# Shaping an antibody Fv against galectin

Our target is galectin: MSSTVPHKTSLPDGLRTGTVMRIRGIVPDKASRFHVNLLCSEDQGADAALHFNPRLDTSEVVFNSMEQGKWGAEERGAGVPFQRGQPFEVLLITAEDGFKAVVGDTPYHNFRHRMPLTRVRALEVSGDVLLDSVRIF

Our starting Fv, numbered sequentially along each chain, is: VH: QITLKESGPTLVKPTQTLTLTCTVSGFSLTDIAVNWIRQPPGKALEWLGVILSDGTKEYNAAFMSRLTITKDNSKNQVVLTMNNMDPVDTATYYCAREGDSQSANGLEYWGQGTLVTVSS VL: DIQMTQSPSSLSASVGDRVTITCKASQDVFNKLAWYQQKPGKAPKLLIYDASSRATGVPDRFSGSGYGTDFTFTISSLQPEDIATYFCQQLLFLNATFGQGTKLEIK

Predicted starting complex, target first:
């Protein structure tokens, strides 16, 4: 399966409540950070409904949005459920009230919706990550 | 059209290794996952494991110490291997896959199943 | 591991009755739940996926509802051919566990 980043998957009809995005990969031994973006277009500088950003270098996981080139308010999950050199599985679940992040089999963080789901057009994975698979279901 | 069919021995002695083959037709194993499920006579369905299109595997924790799933994409075969069989492992064994697009989150296509009896 | 608990384990009902079966997940599976019908000697048949969507060719007397951990499967008017065992299955996690099953008999 593809391990090339940046990875993009088109979401031509946007997201709906109930849509799940499963991301599987490995955090490299010397990883700084990586991210998963739910973008409103594939263009450079696109708005992001979700920026999900594990940071091994600062030991935090940041959630945010971007509108009109400006970052919104940062949210941080409790703890860092990623380790350098280890595999991971993230579920980003589109719920009615927000995106629910599940890492492994453990609920991790809820990120309330800041924009309409119908604006989302792509999923992007980039940064210091060895990507195994992305599945949308 | 889309078919799955289980084949292998119908009688196994305790402690022996079971090998079952699921032969598929009408789709490519590089495109979709295949699951193994079993059902002891008169009892519930037990999910055993899955092999994904990319070869990634997941096993039921209760069986993972003695269970292996492999596949050969060019032969359209998925193989279940279960070590150290016991009479409680007597069951009908099924292979199954998800539906094409709209029912991707349900097992729409099943083999007919094969009964494996484990006894002396 | 996620546990799927069905209730009741068995029931008897008359033709024309409304039949309700429940399934409870030990953790949130959102809408990723399927319902199957299995007649004696046959492989299971998918009836409902994503909690409430009927599979192709499934009669509309069969329906599902629920979200999260609590799910309901309903037969609005029981028919003689509905004698079967019914199973739920969660499909959010790769370890796609089944419920224990509910055996449905007709009086």
């Amino acid at each position: 399966m593809s391990s090339t980043v940046p990875h993009k998957t088109s979401l031509p009809d946007g997201l709906r409540t109930g849509t799940v995005m499963r991301i599987r990969g490995i955090v490299p031994d010397k990883a700084s950070r990586f991210h998963v973006n739910l973008l409103c277009s594939e263009d450079q500088g696109a708005d992001a409904a979700l920026h999900f950003n594990p940071r091994l270098d600062t030991s935090e996981v940041v959630f945010n949005s971007m509108e009109q080139g400006k970052w919104g308010a940062e949210e941080r999950g409790a703890g860092v459920p990623f380790q350098r050199g280890q595999p991971f599985e993230v579920l980003l679940i589109t719920a009615e009230d927000g995106f629910k992040a599940v890492v492994g089999d453990t609920p991790y963080h809820n990120f309330r919706h800041r924009m309409p789901l119908t604006r989302v057009r792509a999923l992007e994975v980039s940064g210091d990550v060895l990507l195994d698979s992305v599945r949308i279901f | 059209q889309i078919t799955l069919k289980e084949s292998g021995p119908t009688l196994v002695k305790p402690t022996q290794t079971l090998t079952l083959t699921c032969t598929v037709s009408g789709f490519s194993l590089t495109d979709i996952a295949v699951n193994w499920i079993r059902q002891p006579p008169g009892k519930a369905l037990e999910w055993l494991g899955v092999i994904l299109s990319d070869g990634t595997k997941e096993y039921n924790a209760a069986f993972m110490s003695r269970l292996t799933i492999t596949k050969d994409n060019s032969k359209n075969q998925v193989v279940l291997t279960m070590n150290n069989m016991d009479p409680v492992d007597t069951a009908t064994y099924y292979c199954a896959r998800e539906g094409d697009s709209q029912s991707a989150n349900g097992l729409e296509y099943w083999g007919q199943g094969t009964l494996v009896t484990v006894s002396s | 591991d996620i546990q799927m608990t069905q209730s009741p384990s068995s029931l008897s009902a008359s033709v024309g009755d409304r039949v309700t079966i429940t399934c409870k997940a030990s953790q949130d599976v959102f809408n990723k739940l399927a319902w199957y019908q299995q007649k004696p000697g046959k492989a299971p048949k998918l009836l409902i996926y994503d909690a409430s969507s009927r599979a192709t060719g499934v009669p509309d007397r069969f329906s599902g509802s629920g979200y999260g951990t609590d799910f309901t499967f309903t037969i609005s008017s029981l028919q003689p051919e509905d004698i079967a065992t019914y199973f739920c299955q969660q499909l959010l996690f790769l370890n796609a566990t089944f419920g224990q099953g509910t055996k449905l008999e007709i009086k």

Every structure and effect on binding that we discuss comes from computation rather than experiment.

## Light CDR1 and its neighbors

We begin with heavy N105M, light F30W and light N31Y. When these mutations are introduced, the predicted complex is much weaker. At the start, heavy N105 rests on target F137, light F30 lies against target I93 and K100, and light N31 grazes target G18. The variant cannot be placed reliably, and we cannot single out a culprit. The starting design remains our parent sequence, the best so far, on which the next step builds.

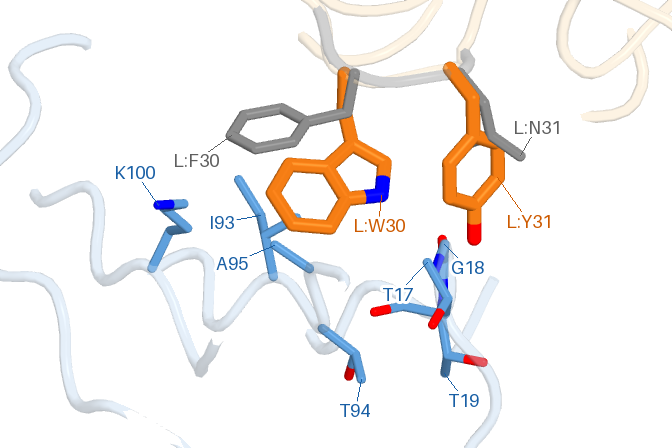
Light F30W and N31Y are laid onto the earlier pose near target G18, I93 and K100, with old side chains gray, new ones orange and target residues blue. Only one of the repeated predictions is pictured each time, with dashes for its possible hydrogen bonds; the text counts only contacts that most of the models share.

For the binder carrying heavy A104W, light N31S and light L94W, modelled association is strongly disfavored relative to the parent sequence. Of the original residues, only light L94 makes a substantial contact, against target R22. Two tryptophans may be too bulky here, but without a trustworthy pose, that is a guess.

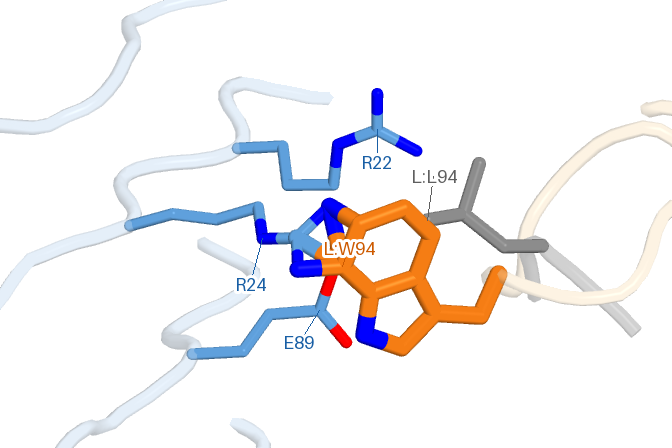
Light L94W is shown with target R22, R24 and E89.

Now we look at light F30R alone. The prediction is that it sharply reduces binding. The phenylalanine lies against target I93 and K100, so arginine would bring a positive charge to a nonpolar side chain and a lysine. That mismatch is a plausible cause, although the variant has no dependable pose to confirm it.

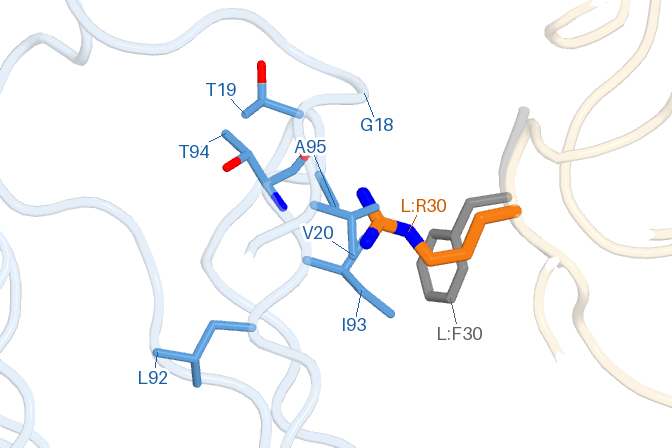
Light F30R is overlaid on the earlier pose beside target V20, I93 and A95.

## Heavy CDR3 and the target's C-terminal strand

With heavy S103Y in place, the binder is predicted to outperform the parent sequence. The serine has no lasting contact, whereas tyrosine reaches far enough to brush target R16, T19, I136 and F137. These contacts are faint, but the larger side chain may cover surface that serine leaves exposed. We carry heavy Y103 forward.

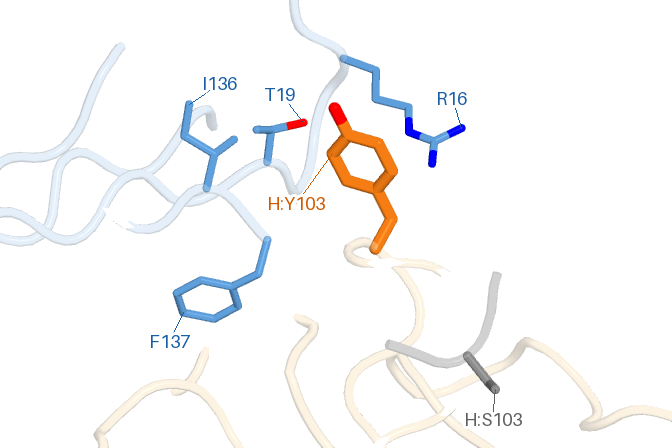
Heavy S103Y is shown among target R16, T19, I136 and F137, with the old binder laid onto the new pose.

## The loops around target V20, L91 and I93

The computed outcome for light F93W, compared with the parent sequence, is a large loss. Light F93 sits against target L91 and D105, and the tryptophan variant finds no convincing placement. Both residues are aromatic, so perhaps the larger ring does not fit with the surrounding loops as they stand.

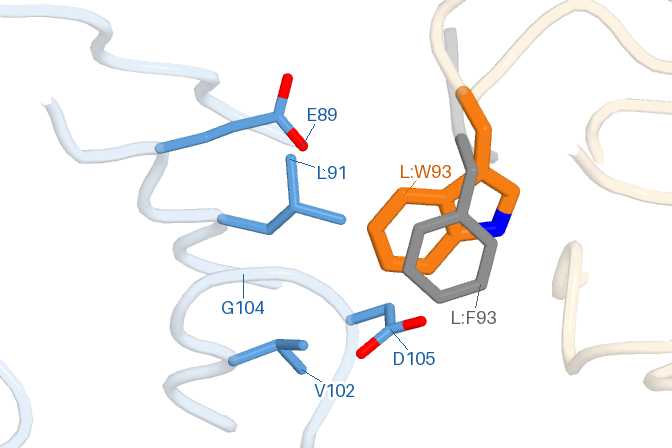
Light F93W is shown beside target E89, L91 and D105.

For the variant with light F30W, K32S and L94Q, binding is expected to deteriorate badly. Light K32 hydrogen-bonds to the backbone of target G18 and leans on target V20 and F137. Serine is probably too short for either job. But light F30 and L94 also have contacts at stake, and the new pose is uncertain, so we cannot divide the blame.

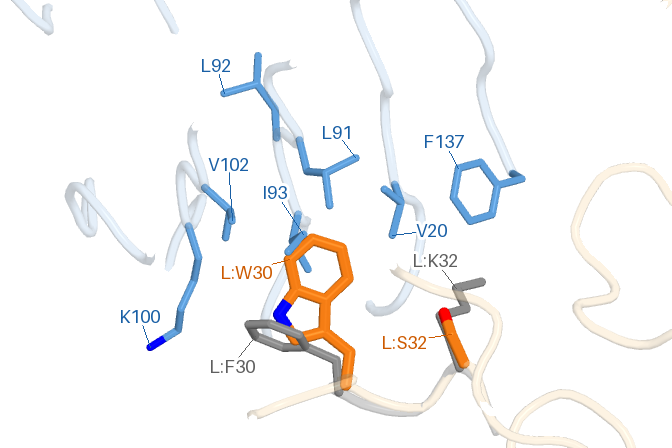
Light F30W and K32S are placed on the earlier pose near target V20, I93, K100 and F137.

When light F93M is introduced, the modelled complex is much weaker. Methionine is still hydrophobic, but it puts a flexible chain where a flat ring meets target L91 and D105. We have no reliable view of its contacts, though the result suggests that hydrophobicity alone is not enough here.

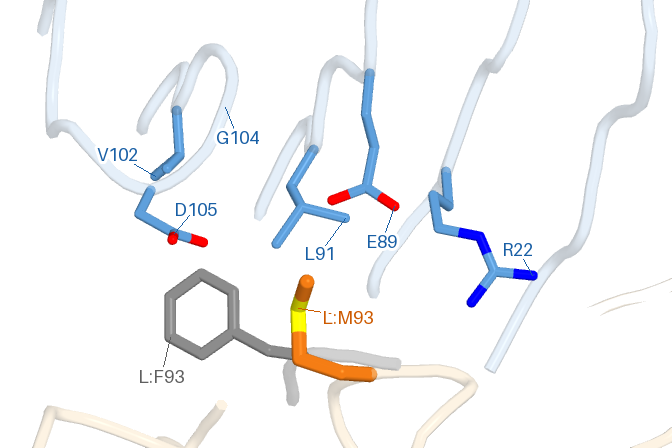
Light F93M appears with target R22, E89, L91 and D105.

For the binder carrying heavy N105M, light F30D and light L94W, predicted association falls far below that of the parent sequence. This step alters residues touching target F137, I93 and R22, respectively, and yields no credible pose. A carboxylate beside target I93 could be costly, as could a bulky ring beside target R22. So far we retain only heavy S103Y.

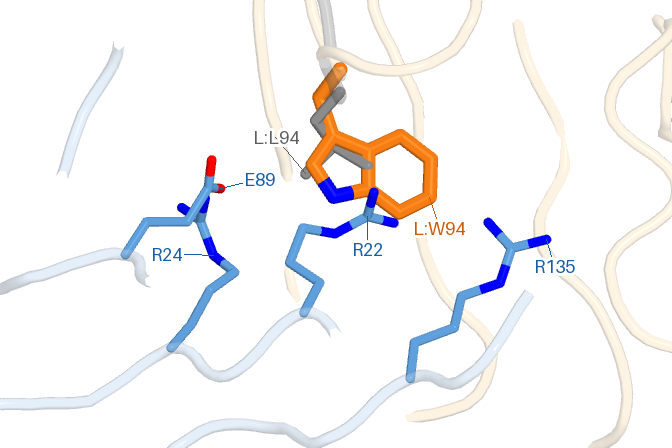
Light L94W is superimposed on the earlier pose near target R22, R24, E89 and R135.

Next we look at heavy Q102I, light F30L and light F93W together. The prediction is that they greatly enhance binding, and this becomes our parent sequence. Heavy Q102 grazes target I136 and F137, while its replacement grazes target L11 and I136. Light L30 keeps the contact with target I93 but gives up target K100. Light W93 stays on target L91 and exchanges target D105 for E89.

Notice that the whole binder shifts. Heavy L52 now rests on target R135, and heavy E58 gains a salt bridge to target R22 and a hydrogen bond to target S133. Meanwhile, light L92 leaves target I93, and light L94 leaves target R22. Remember that light F93W alone fares very poorly. The shifted pose may accommodate its ring while bringing heavy CDR2 into play, but the credit belongs to the combination.

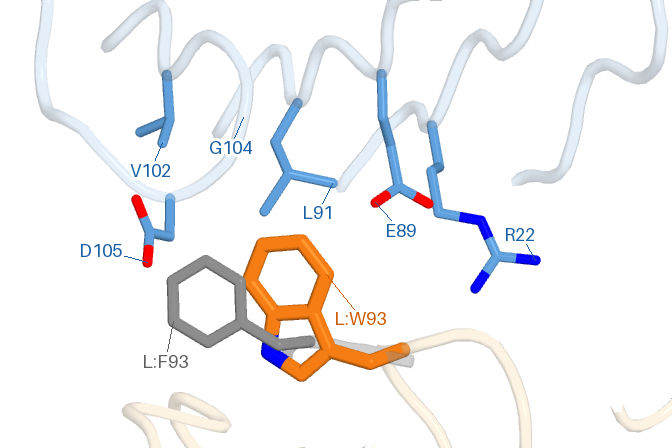
Light F93W is shown among target R22, E89, L91 and D105.

With light L92Y in place, the binder is predicted to underperform the parent sequence by a wide margin. The leucine nestles against target V20 and L91, and its backbone hydrogen-bonds to target R22. Tyrosine gives no settled pose. Its longer, polar-tipped side chain may crowd this nonpolar patch and disturb that backbone bond.

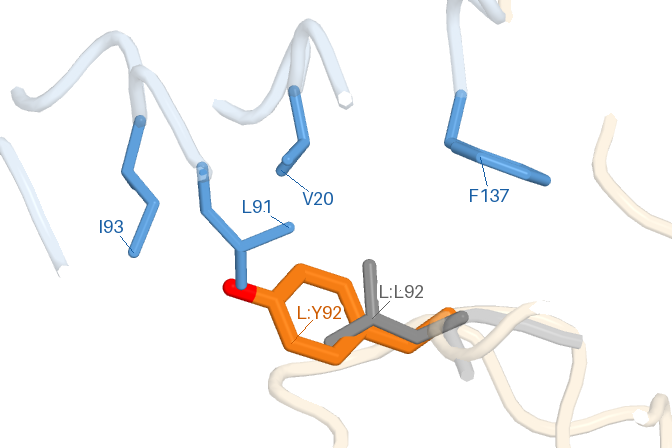
Light L92Y is laid onto the earlier pose beside target V20, L91, I93 and F137.

The computed outcome for light W93K, against the same parent sequence, is a large loss. You might expect lysine to pair with target E89, but no reliable pose supports that idea. Tryptophan offers a broad face to target E89 and L91, which a slender, charged chain probably cannot replace.

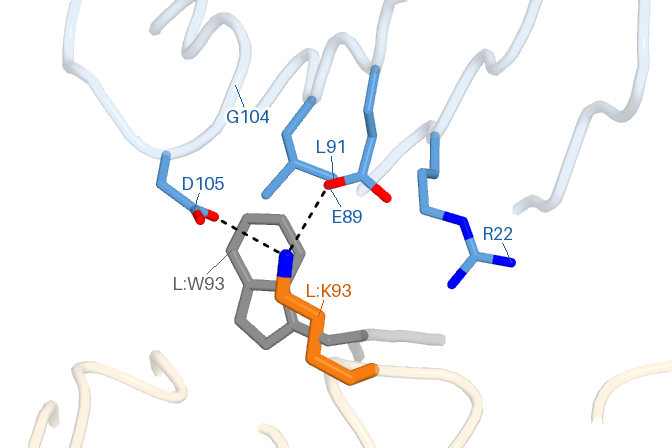
Light W93K appears beside target R22, E89 and L91.

## The heavy-chain side of the interface

For the variant with heavy L52I, heavy Y103L and light L91N, binding is expected to deteriorate severely. In the parent sequence, heavy L52 rests on target R135, and light L91 brushes target F137. Heavy Y103, in this pose, lies against target D13 and T19 and hydrogen-bonds to the backbone of target G14.

The variant sits differently. Heavy I52 has no stable partner, heavy L103 only skims target S32 and D57, and light N91 skims target K30. These positions seem to have traded their hold for glancing contacts elsewhere, though we cannot say which mutation drives the move.

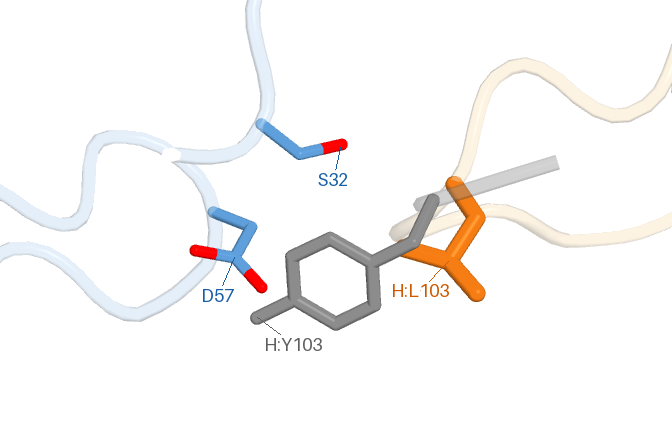
Heavy Y103L is shown near target S32 and D57, with the old binder laid onto the new pose.

When heavy E108D is introduced, the predicted complex is tighter, and we keep the mutation. It preserves the charge and shortens the side chain by one carbon, yet neither residue steadily touches the target. Elsewhere, heavy T56 gains a hydrogen bond to target S3, while heavy Y103 loses its bond to target G14. An indirect effect on loop shape is possible, but the contacts do not explain the gain.

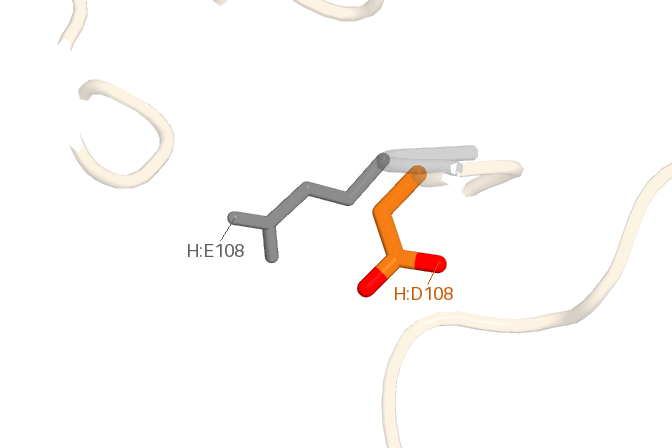
Heavy E108D is shown with no target residue close enough to be drawn.

For the binder carrying heavy Y103V, modelled association is about on par with the parent sequence. Tyrosine now lies against target R16, I136 and F137. Valine keeps only target F137, while light L91 also settles against that ring, perhaps compensating. We stay with tyrosine.

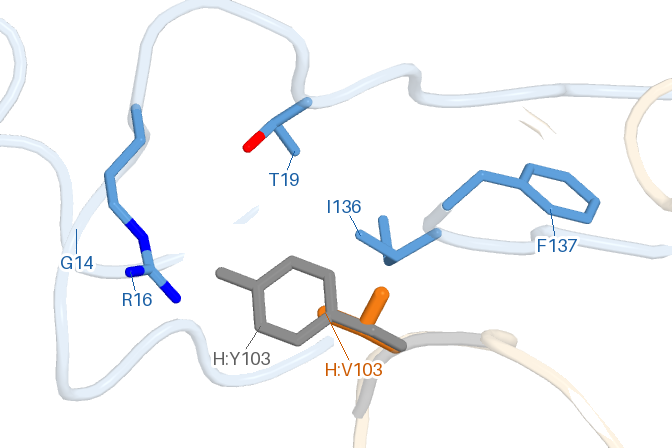
Heavy Y103V is shown with target R16, T19, I136 and F137.

## The interface as a whole

The best design of the series carries heavy Q102I, S103Y and E108D with light F30L and F93W, and its predicted binding is far better than that of the start.

Here is its sequence: VH: QITLKESGPTLVKPTQTLTLTCTVSGFSLTDIAVNWIRQPPGKALEWLGVILSDGTKEYNAAFMSRLTITKDNSKNQVVLTMNNMDPVDTATYYCAREGDSIYANGLDYWGQGTLVTVSS VL: DIQMTQSPSSLSASVGDRVTITCKASQDVLNKLAWYQQKPGKAPKLLIYDASSRATGVPDRFSGSGYGTDFTFTISSLQPEDIATYFCQQLLWLNATFGQGTKLEIK

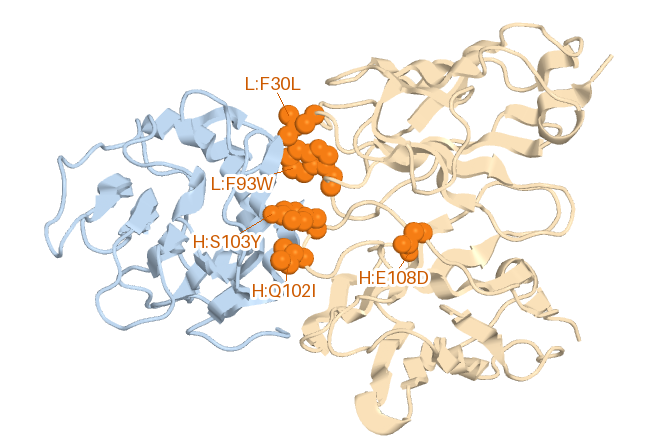
The whole final complex shows the target in pale blue and the binder in pale orange, with side chains that differ from the start as orange spheres.

So what does this galectin want? On the light chain, the predictions favor nonpolar cover for target V20, L91 and I93: leucines at light 30 and 92, and an aromatic ring at light 93. Tryptophan there is favored only in the company of heavy I102 and light L30. Light K32 supplies a long side chain that reaches the backbone of target G18 while lying against target V20 and F137.

On the heavy chain, the favored design meets arginines with acids. Heavy E58 pairs with target R22 and R135, and heavy E98 with target R135, although neither acid is tested by mutation. Heavy L52 adds packing and heavy T56 a hydrogen bond. Heavy I102, Y103 and A104 cover target I136 and F137, with the alanine making a backbone-to-backbone hydrogen bond. Tyrosine and valine serve about equally at heavy 103, and aspartate is preferred to glutamate at heavy 108.

The predictions argue against arginine at light 30, tyrosine at light 92, and methionine or lysine at light 93. They also favor judging each side chain together with its neighbors, because a mutation that costs a great deal alone can still belong to the best combination.